# Fitting a nanobody to a DUF3558 protein, side chain by side chain

A lone tryptophan, set on a helix, marks an arginine-rich site on the DUF3558 domain-containing protein of *Aeromicrobium endophyticum*. Here a nanobody is varied against that site. All structures and binding outcomes are computational estimates, and none has been measured.

Target sequence: MLCGCGRQDDAGTTDAQHGGAVCHLVDRDLVSAVVGDGKLSTTGPGAVSAGARTAAVSHCSIRADDAREPVVQVRLGDTGGEADTWRTRLKGEADEAGVPLTYEDDDWYGYTRDYPSGMYNPGSSLDVVTDDHVIRVTIYTWSGSTHDQRVALAEKIARSAVDNQATFDQKG

Starting nanobody: QVQLVESGGALVQPGGSLRLSCAASGFFFWMYNTRWYRQAPGKEREWVAGMDSYTGSPSYEDSVKGRFTISRDDARNTVYLQMNSLKPEDTAVYYCNVYIDGRYWGQGTQVTVSS

Structure prediction before any mutation:
């Protein structure tokens, strides 16, 4: 059964202003790297305007056609001016999980991690904090994919999502 | 400032259903394992259900398995506890909880199951 929840604004719009970004967050070409150029379905609100951020988070879960399992999920939260607090928290989570920080530069602070099956297929996630955002991108295993391929894609999606969120905010 | 706010508690008859909500601010549920606890009068607070932040996998105390369902809406930054087939022994104040740099609790919401 397809879940209809979270399809609110995307199902009704075909606005050209969204530049080929799925959910106003993920460049279509990046998703096509996983599933080709076929139909997609999405759940989640997609990009959420800055004015709504107290009650909502930008989120998109992307599936090939009517597949039950997603291929990509993006979660983009706002640091609220508290980036140092979020970096400290993320370091704590990495330490508890026993994974090293992969990113410790001026731009990104965070790590990547593989995890086993849960509700969906196994995958790789990228968790990073920037000055303005707390980001998780999950790339679920697709046939023939390696850890490095999933991480490389997650990096591109995370950067694209930040850019797409900014574009979305400018139009509001 | 980490805050948790539970809601949805009510008086219901045995066999009834309720859905509790826990809304968060100051952190995101998708980063931290979330737990529901309850405290009946005169008893210690006891764990009821939890959810793994990465996989979304739920876990339950034996007495509520099959009756209670934990779920998470990452877009709304809210965790739910759906409680079905309620029994008088489910009467308690229900709390949501997260551990970050210490334990954080909400104020709780009262569930009363009585004829």
């Amino acid at each position: 059964m397809l879940c209809g929840c979270g399809r609110q604004d995307d199902a009704g719009t075909t606005d050209a202003q969204h530049g080929g970004a799925v959910c106003h967050l993920v460049d279509r070409d990046l998703v096509s790297a996983v599933v080709g150029d076929g139909k997609l379905s999405t759940t989640g609100p997609g990009a959420v305007s800055a004015g709504a951020r107290t009650a909502a988070v930008s989120h998109c879960s992307i599936r090939a056609d009517d597949a039950r399992e997603p291929v990509v999920q993006v979660r983009l939260g706002d640091t609220g001016g508290e980036a140092d607090t979020w970096r400290t928290r993320l370091k704590g989570e990495a330490d508890e999980a026993g994974v090293p920080l992969t990113y410790e530069d001026d731009d990104w602070y965070g790590y990547t991690r593989d995890y086993p099956s849960g509700m969906y297929n196994p995958g790789s996630s990228l968790d990073v904090v920037t000055d303005d955002h707390v980001i998780r991108v999950t790339i679920y295993t697709w046939s023939g994919s390696t850890h490095d391929q999933r991480v490389a894609l997650a990096e591109k999606i995370a950067r694209s999502a930040v850019d797409n969120q900014a574009t979305f905010d400018q139009k509001g | 400032q980490v805050q948790l706010v539970e809601s949805g508690g009510a008086l219901v008859q045995p066999g009834g259903s309720l859905r509790l909500s826990c809304a968060a601010s100051g952190f995101f549920f998708w980063m931290y394992n979330t737990r529901w606890y309850r405290q009946a009068p005169g008893k210690e607070r006891e764990w009821v259900a939890g959810m793994d932040s990465y996989t979304g996998s739920p876990s339950y105390e034996d007495s509520v398995k099959g009756r209670f369902t934990i779920s998470r809406d990452d877009a709304r930054n809210t965790v739910y506890l759906q409680m079905n087939s309620l029994k008088p022994e489910d009467t308690a104040v229900y709390y949501c909880n997260v551990y970050i740099d210490g334990r954080y609790w909400g104020q709780g919401t009262q569930v009363t199951v009585s004829s």

Numbering runs sequentially along each chain, with no antibody scheme. At the start, the binder's CDR1 loop meets that tryptophan, target W86, along with target V57 and V134. CDR2 lies against target R136 and M119, while CDR3 reaches target R89. Each variant is compared with the parent sequence, the best design so far, and its changes carry forward only if it ranks higher.

## 1. What does G56E do in CDR2?

Binder G56 has no side chain and only grazes target M119. With glutamate there, predicted binding is improved, and G56E joins the parent sequence. E56 forms a salt bridge with target R75 and rests against M119. Pairing opposite charges is the likely benefit.

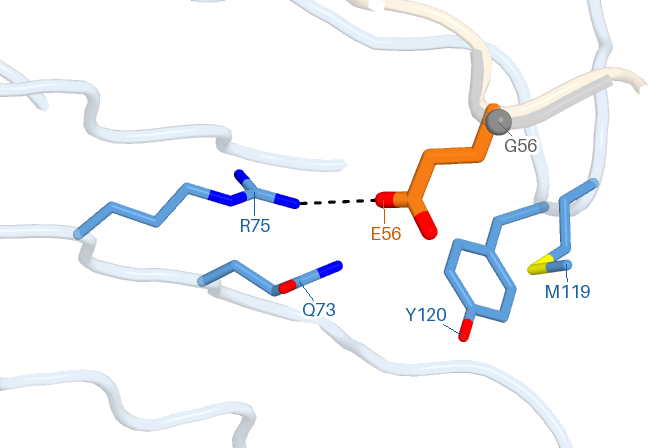
G56E, with the old residue in gray, the new one in orange, and target Q73, R75, M119 and Y120 in blue. Throughout, dashed lines are the polar contacts of just the one model drawn; the description keeps to bonds found in a majority of the models.

## 2. How does F28L fare in CDR1?

The ring of binder F28 lies against target V57, G77, W86 and V134. The leucine variant ranks far lower, and the nanobody can no longer be placed reliably. Leucine is also hydrophobic, so this patch probably needs the size and flat shape of phenylalanine.

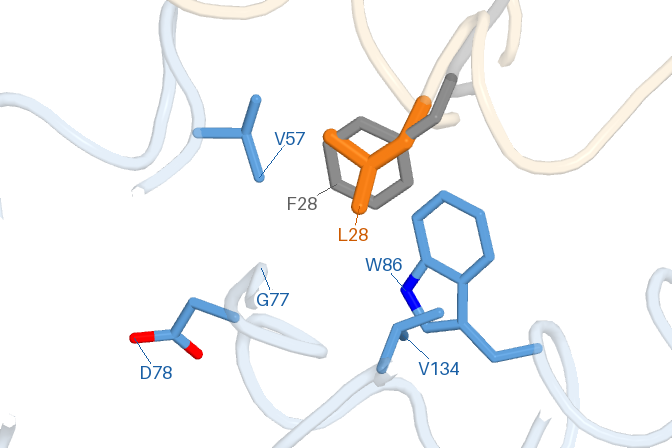
F28L among target V57, G77, D78, W86 and V134.

## 3. What happens with F27L and S53E together?

Binder F27 brushes target W86 and R89, while binder S53 makes a backbone hydrogen bond to target R136. The pair of changes is predicted to be very harmful, leaving no trustworthy binding arrangement. Glutamate near arginine looks attractive but may not fit here, although either change could be responsible.

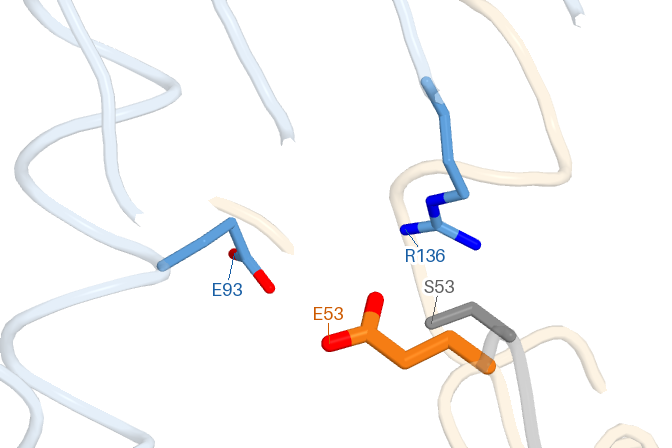
S53E near target E93 and R136, with the variant laid onto the parent's pose.

## 4. What follows from I100T in CDR3?

Binder I100 leans on target R89. With threonine, the modelled interaction gets weaker. T100 keeps no steady contact with the target, and a new hydrogen bond from binder Y54 to the backbone of target R113 does not compensate. Arginine has a nonpolar stem, which the larger, oilier isoleucine probably covers better.

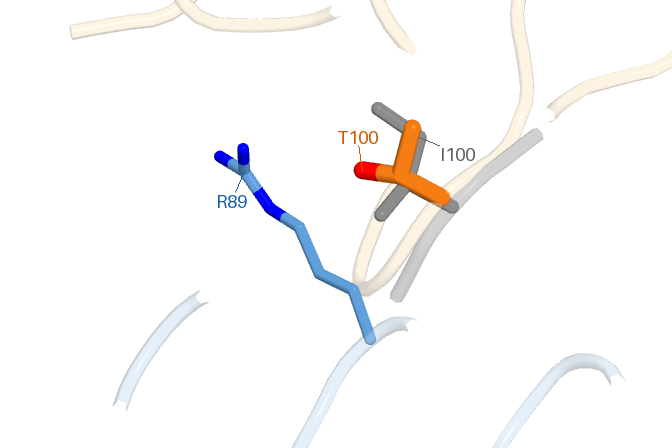
I100T beside target R89.

## 5. How do W30F and Y54R combine?

Binder W30 touches target R75, V134 and R136. Binder Y54 hydrogen-bonds to target Y111 and D127 and lies against R113, Y115 and R136. Predicted binding is sharply reduced in the double variant.

F30 keeps the tryptophan's contacts and adds target V57. R54 forms salt bridges with target E93 and D127, but also brings positive charge close to target R113 and R136. That repulsion may outweigh the bridges, though this variant alone cannot separate the changes.

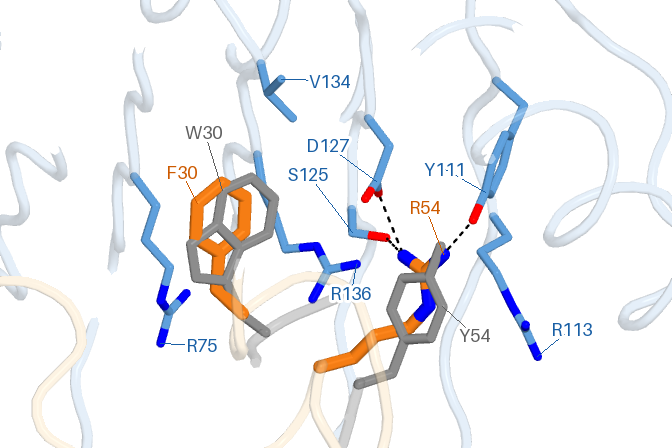
Y54R and W30F with target R75, R113, D127, V134 and R136.

## 6. What does a charge do in W30E?

Binder W30 sits against target V134, R75 and R136, with a backbone hydrogen bond to the last. Glutamate ranks far lower and yields no dependable model of the complex. Despite the neighboring arginines, this position seems to need a broad nonpolar surface more than an opposite charge.

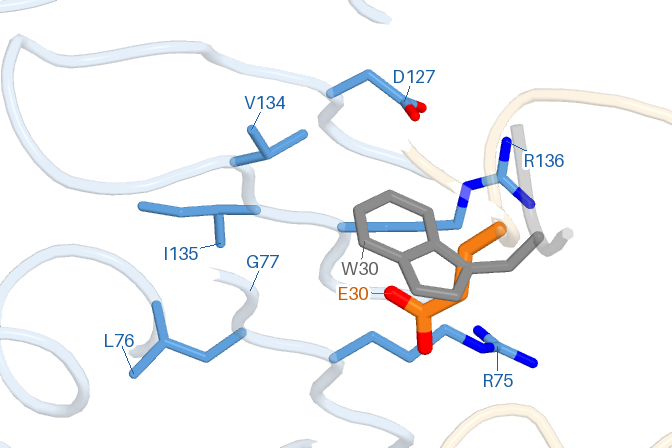
W30E laid onto the parent's pose, near target R75, D127, V134 and R136.

## 7. How does E56L compare?

Binder E56 pairs with target R75 and touches target M119. With leucine, the modelled interaction gets much weaker and the binder's placement becomes uncertain. Losing the salt bridge probably contributes. Since glycine is tolerated in the starting design, nonpolar bulk beside R75 may carry a cost of its own.

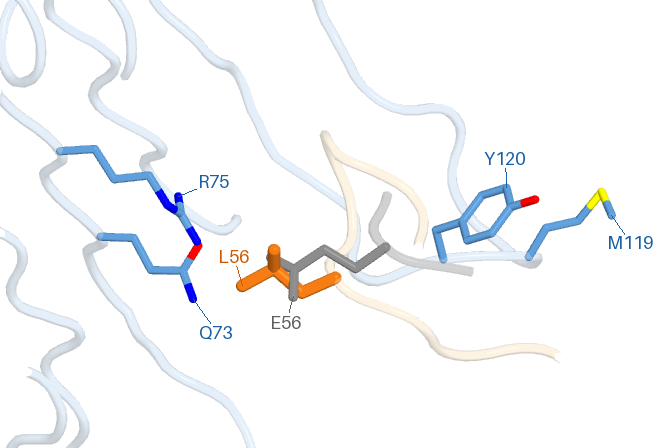
E56L with target Q73, R75, M119 and Y120.

## 8. What does W30F do alone?

The parent sequence still has W30 against target R75, V134 and R136. On its own, phenylalanine is predicted to be helpful, and W30F is carried forward.

F30 preserves those contacts and the backbone hydrogen bond to R136, and also reaches target V57. Binder F28, M31 and Y32 gain contacts with target D78, V134 and W86, respectively, suggesting that the smaller ring lets CDR1 settle more closely. This also points to Y54R as the problem in variant 5.

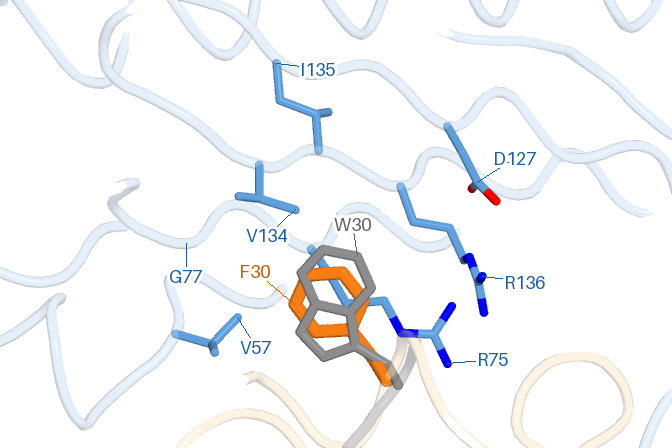
W30F among target V57, R75, V134 and R136.

## 9. What comes of T55V?

Binder T55 touches target Y115 and G118, and its backbone hydrogen-bonds to that of target M119. Valine has nearly the same shape, yet predicted binding is greatly reduced, with no reliable docking. The listed contacts do not explain this, as valine offers the same backbone. The threonine hydroxyl may help shape the loop.

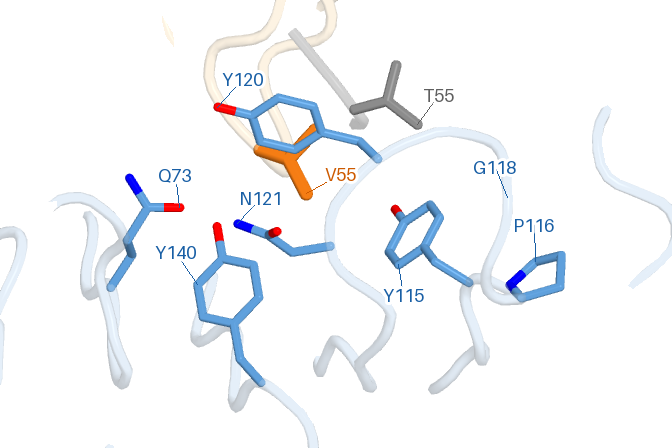
T55V near target Y115, P116, G118 and Y140.

## 10. Where do F28Y and F30L lead?

Binder F28 contacts target V57, G77, D78, W86 and V134. Binder F30 shares both valines and also meets target R75 and R136. Changing both rings ranks far lower, and no convincing complex emerges. An added hydroxyl could crowd position 28, leucine could underfill position 30, or both.

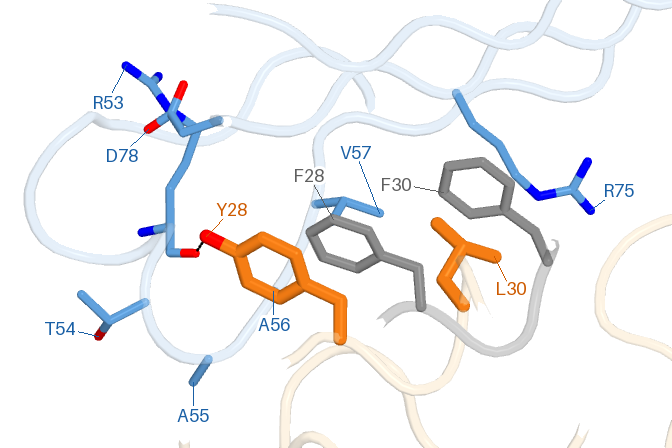
F28Y and F30L with target A55, A56, V57, R75 and D78.

## 11. What is the effect of S57D with I100L?

Binder S57 skims target G118 and M119, and binder I100 rests on target R89. Predicted binding is essentially unchanged, so the parent sequence stays. D57 touches G118 and L100 keeps the R89 contact, while binder E56 slips off M119. Taken with I100T, this suggests that position 100 needs nonpolar bulk more than an exact shape.

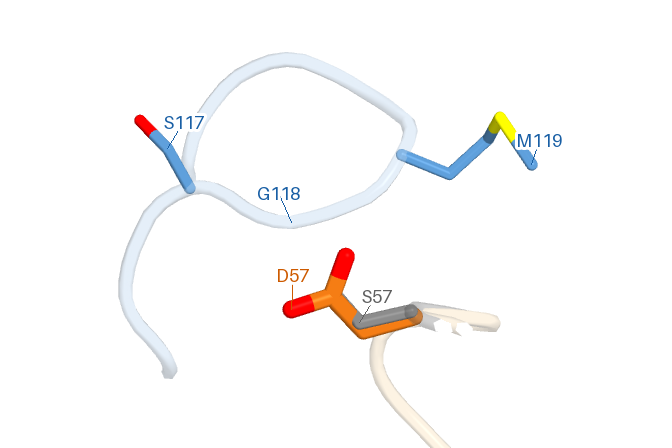
S57D beside target S117, G118 and M119.

## 12. How do F28T and S53N fare?

Binder F28 covers the patch around target V57, W86 and V134, and the backbone of binder S53 bonds to target R136. Together the changes are predicted to be very harmful, and the binding geometry is left unresolved. Losing the ring is a plausible cause, given F28L, but S53N may contribute.

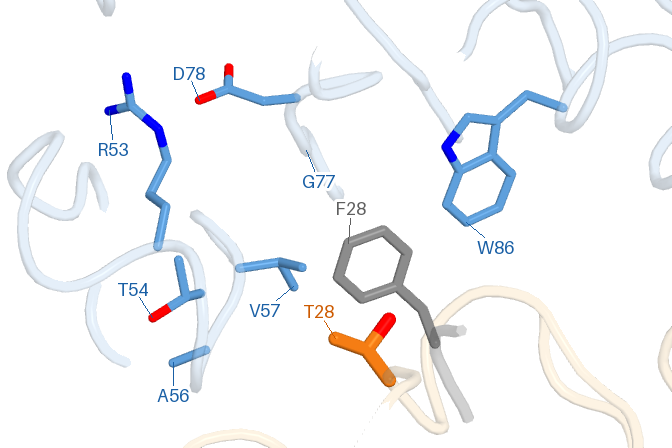
F28T near target V57, G77, D78 and W86.

## 13. What happens when Y54G removes a side chain?

Binder Y54 now hydrogen-bonds to target Y111, D127 and R136 and lies against R113, Y115, S125 and R136. The modelled interaction gets far weaker with glycine, and the nanobody finds no credible position. The change probably empties a well-filled space and may also loosen CDR2.

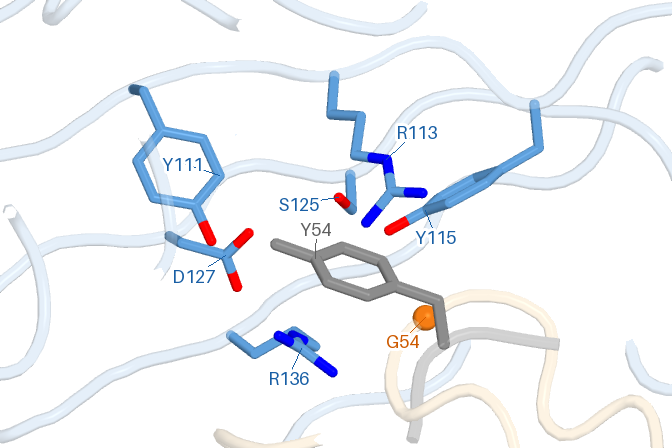
Y54G with target Y111, R113, Y115, D127 and R136.

## 14. What does adding a ring with G26F do?

Binder G26 hydrogen-bonds through its backbone to target R89. The phenylalanine variant ranks far lower. That bond survives, the ring finds no partner, and binder E56 loses touch with target M119. These small shifts hardly explain the drop, but the loop may rely on a backbone shape that favors glycine.

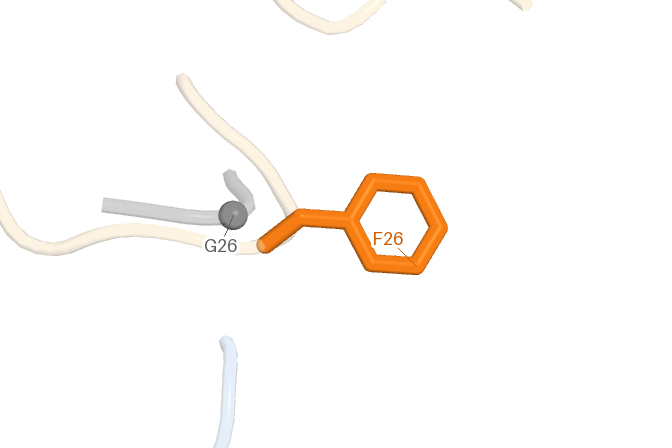
G26F, with no target residue close enough to be drawn.

## 15. What do Y32F and Y54L do as a pair?

Binder Y32 touches target W86 and E93. Binder Y54 sits against target R113, Y115, S125 and R136, with hydrogen bonds to Y111, D127 and R136. Predicted binding is improved, and both changes enter the parent sequence.

F32 adds contact with target R89. L54 gives up the hydrogen bonds but stays against R113, Y115 and R136. Binder M31 now reaches target D127 and R136, and binder S53 gains a further hydrogen bond to R136. Uncharged bulk at position 54 may matter more than tyrosine's hydroxyl, though neither change can be credited alone.

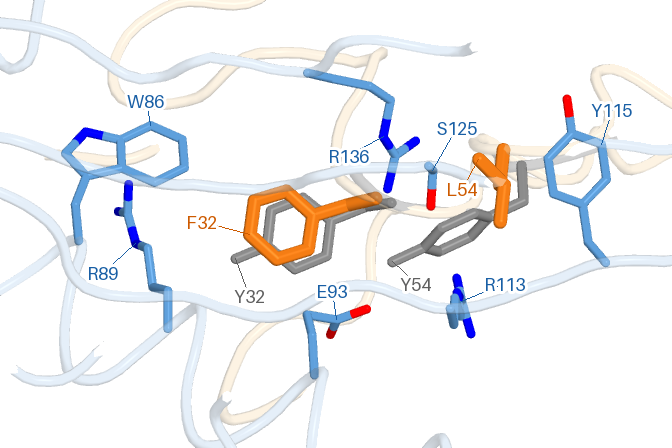
Y54L and Y32F with target W86, R89, E93, R113, Y115 and R136.

## 16. How do G26A and S53L compare with their parent?

The backbone of binder G26 bonds to target R89, while binder S53 holds target R136 through both backbone and side chain. Predicted binding is heavily reduced, and the complex is too uncertain to interpret. Both positions may need small residues, but their effects cannot be separated here.

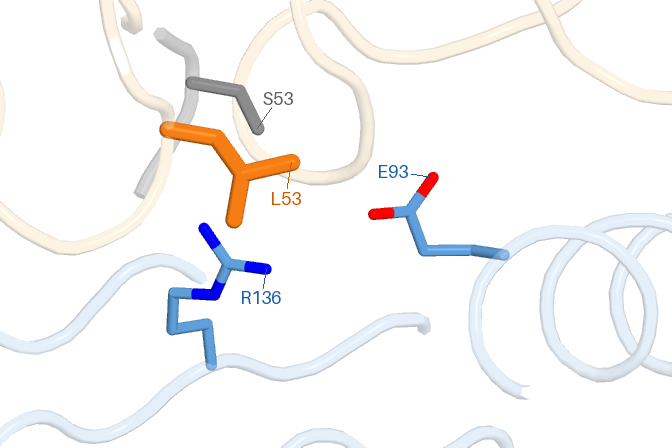
S53L near target E93 and R136.

## What this target wants from a binder

The best design is variant 15, carrying W30F, Y32F, Y54L and G56E. It ranks far higher than the start, and its interface is predicted with confidence.

Final nanobody: QVQLVESGGALVQPGGSLRLSCAASGFFFFMFNTRWYRQAPGKEREWVAGMDSLTESPSYEDSVKGRFTISRDDARNTVYLQMNSLKPEDTAVYYCNVYIDGRYWGQGTQVTVSS

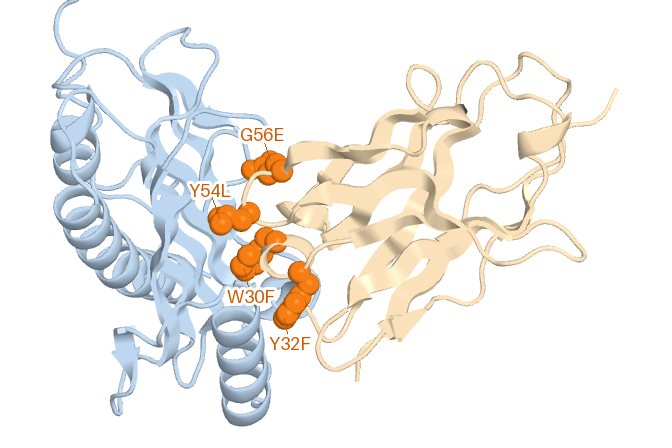
The whole final complex, with the target in pale blue, the binder in pale orange and side chains that differ from the start as orange spheres.

The predictions favor a hydrophobic CDR1. Phenylalanines at binder positions 28 and 30 together cover target V57, W86 and V134, while binder M31 and F32 extend the contact along the helix bearing W86. In CDR3, isoleucine or leucine at position 100 suits target R89.

In CDR2, they favor serine at 53 bonding to target R136, a sizeable uncharged residue at 54 against target R113 and Y115, threonine at 55 beside the target's M119 loop, and glutamate at 56 paired with target R75.

They argue against losing the rings at binder positions 28 and 30, placing arginine or glycine at 54, making 55 or 56 nonpolar, and adding bulk at 26. Replacing binder S53 also looks risky, though it is only changed alongside other residues. Even at this arginine-rich site, the predictions favor adding negative charge where it can form a salt bridge without displacing an aromatic contact.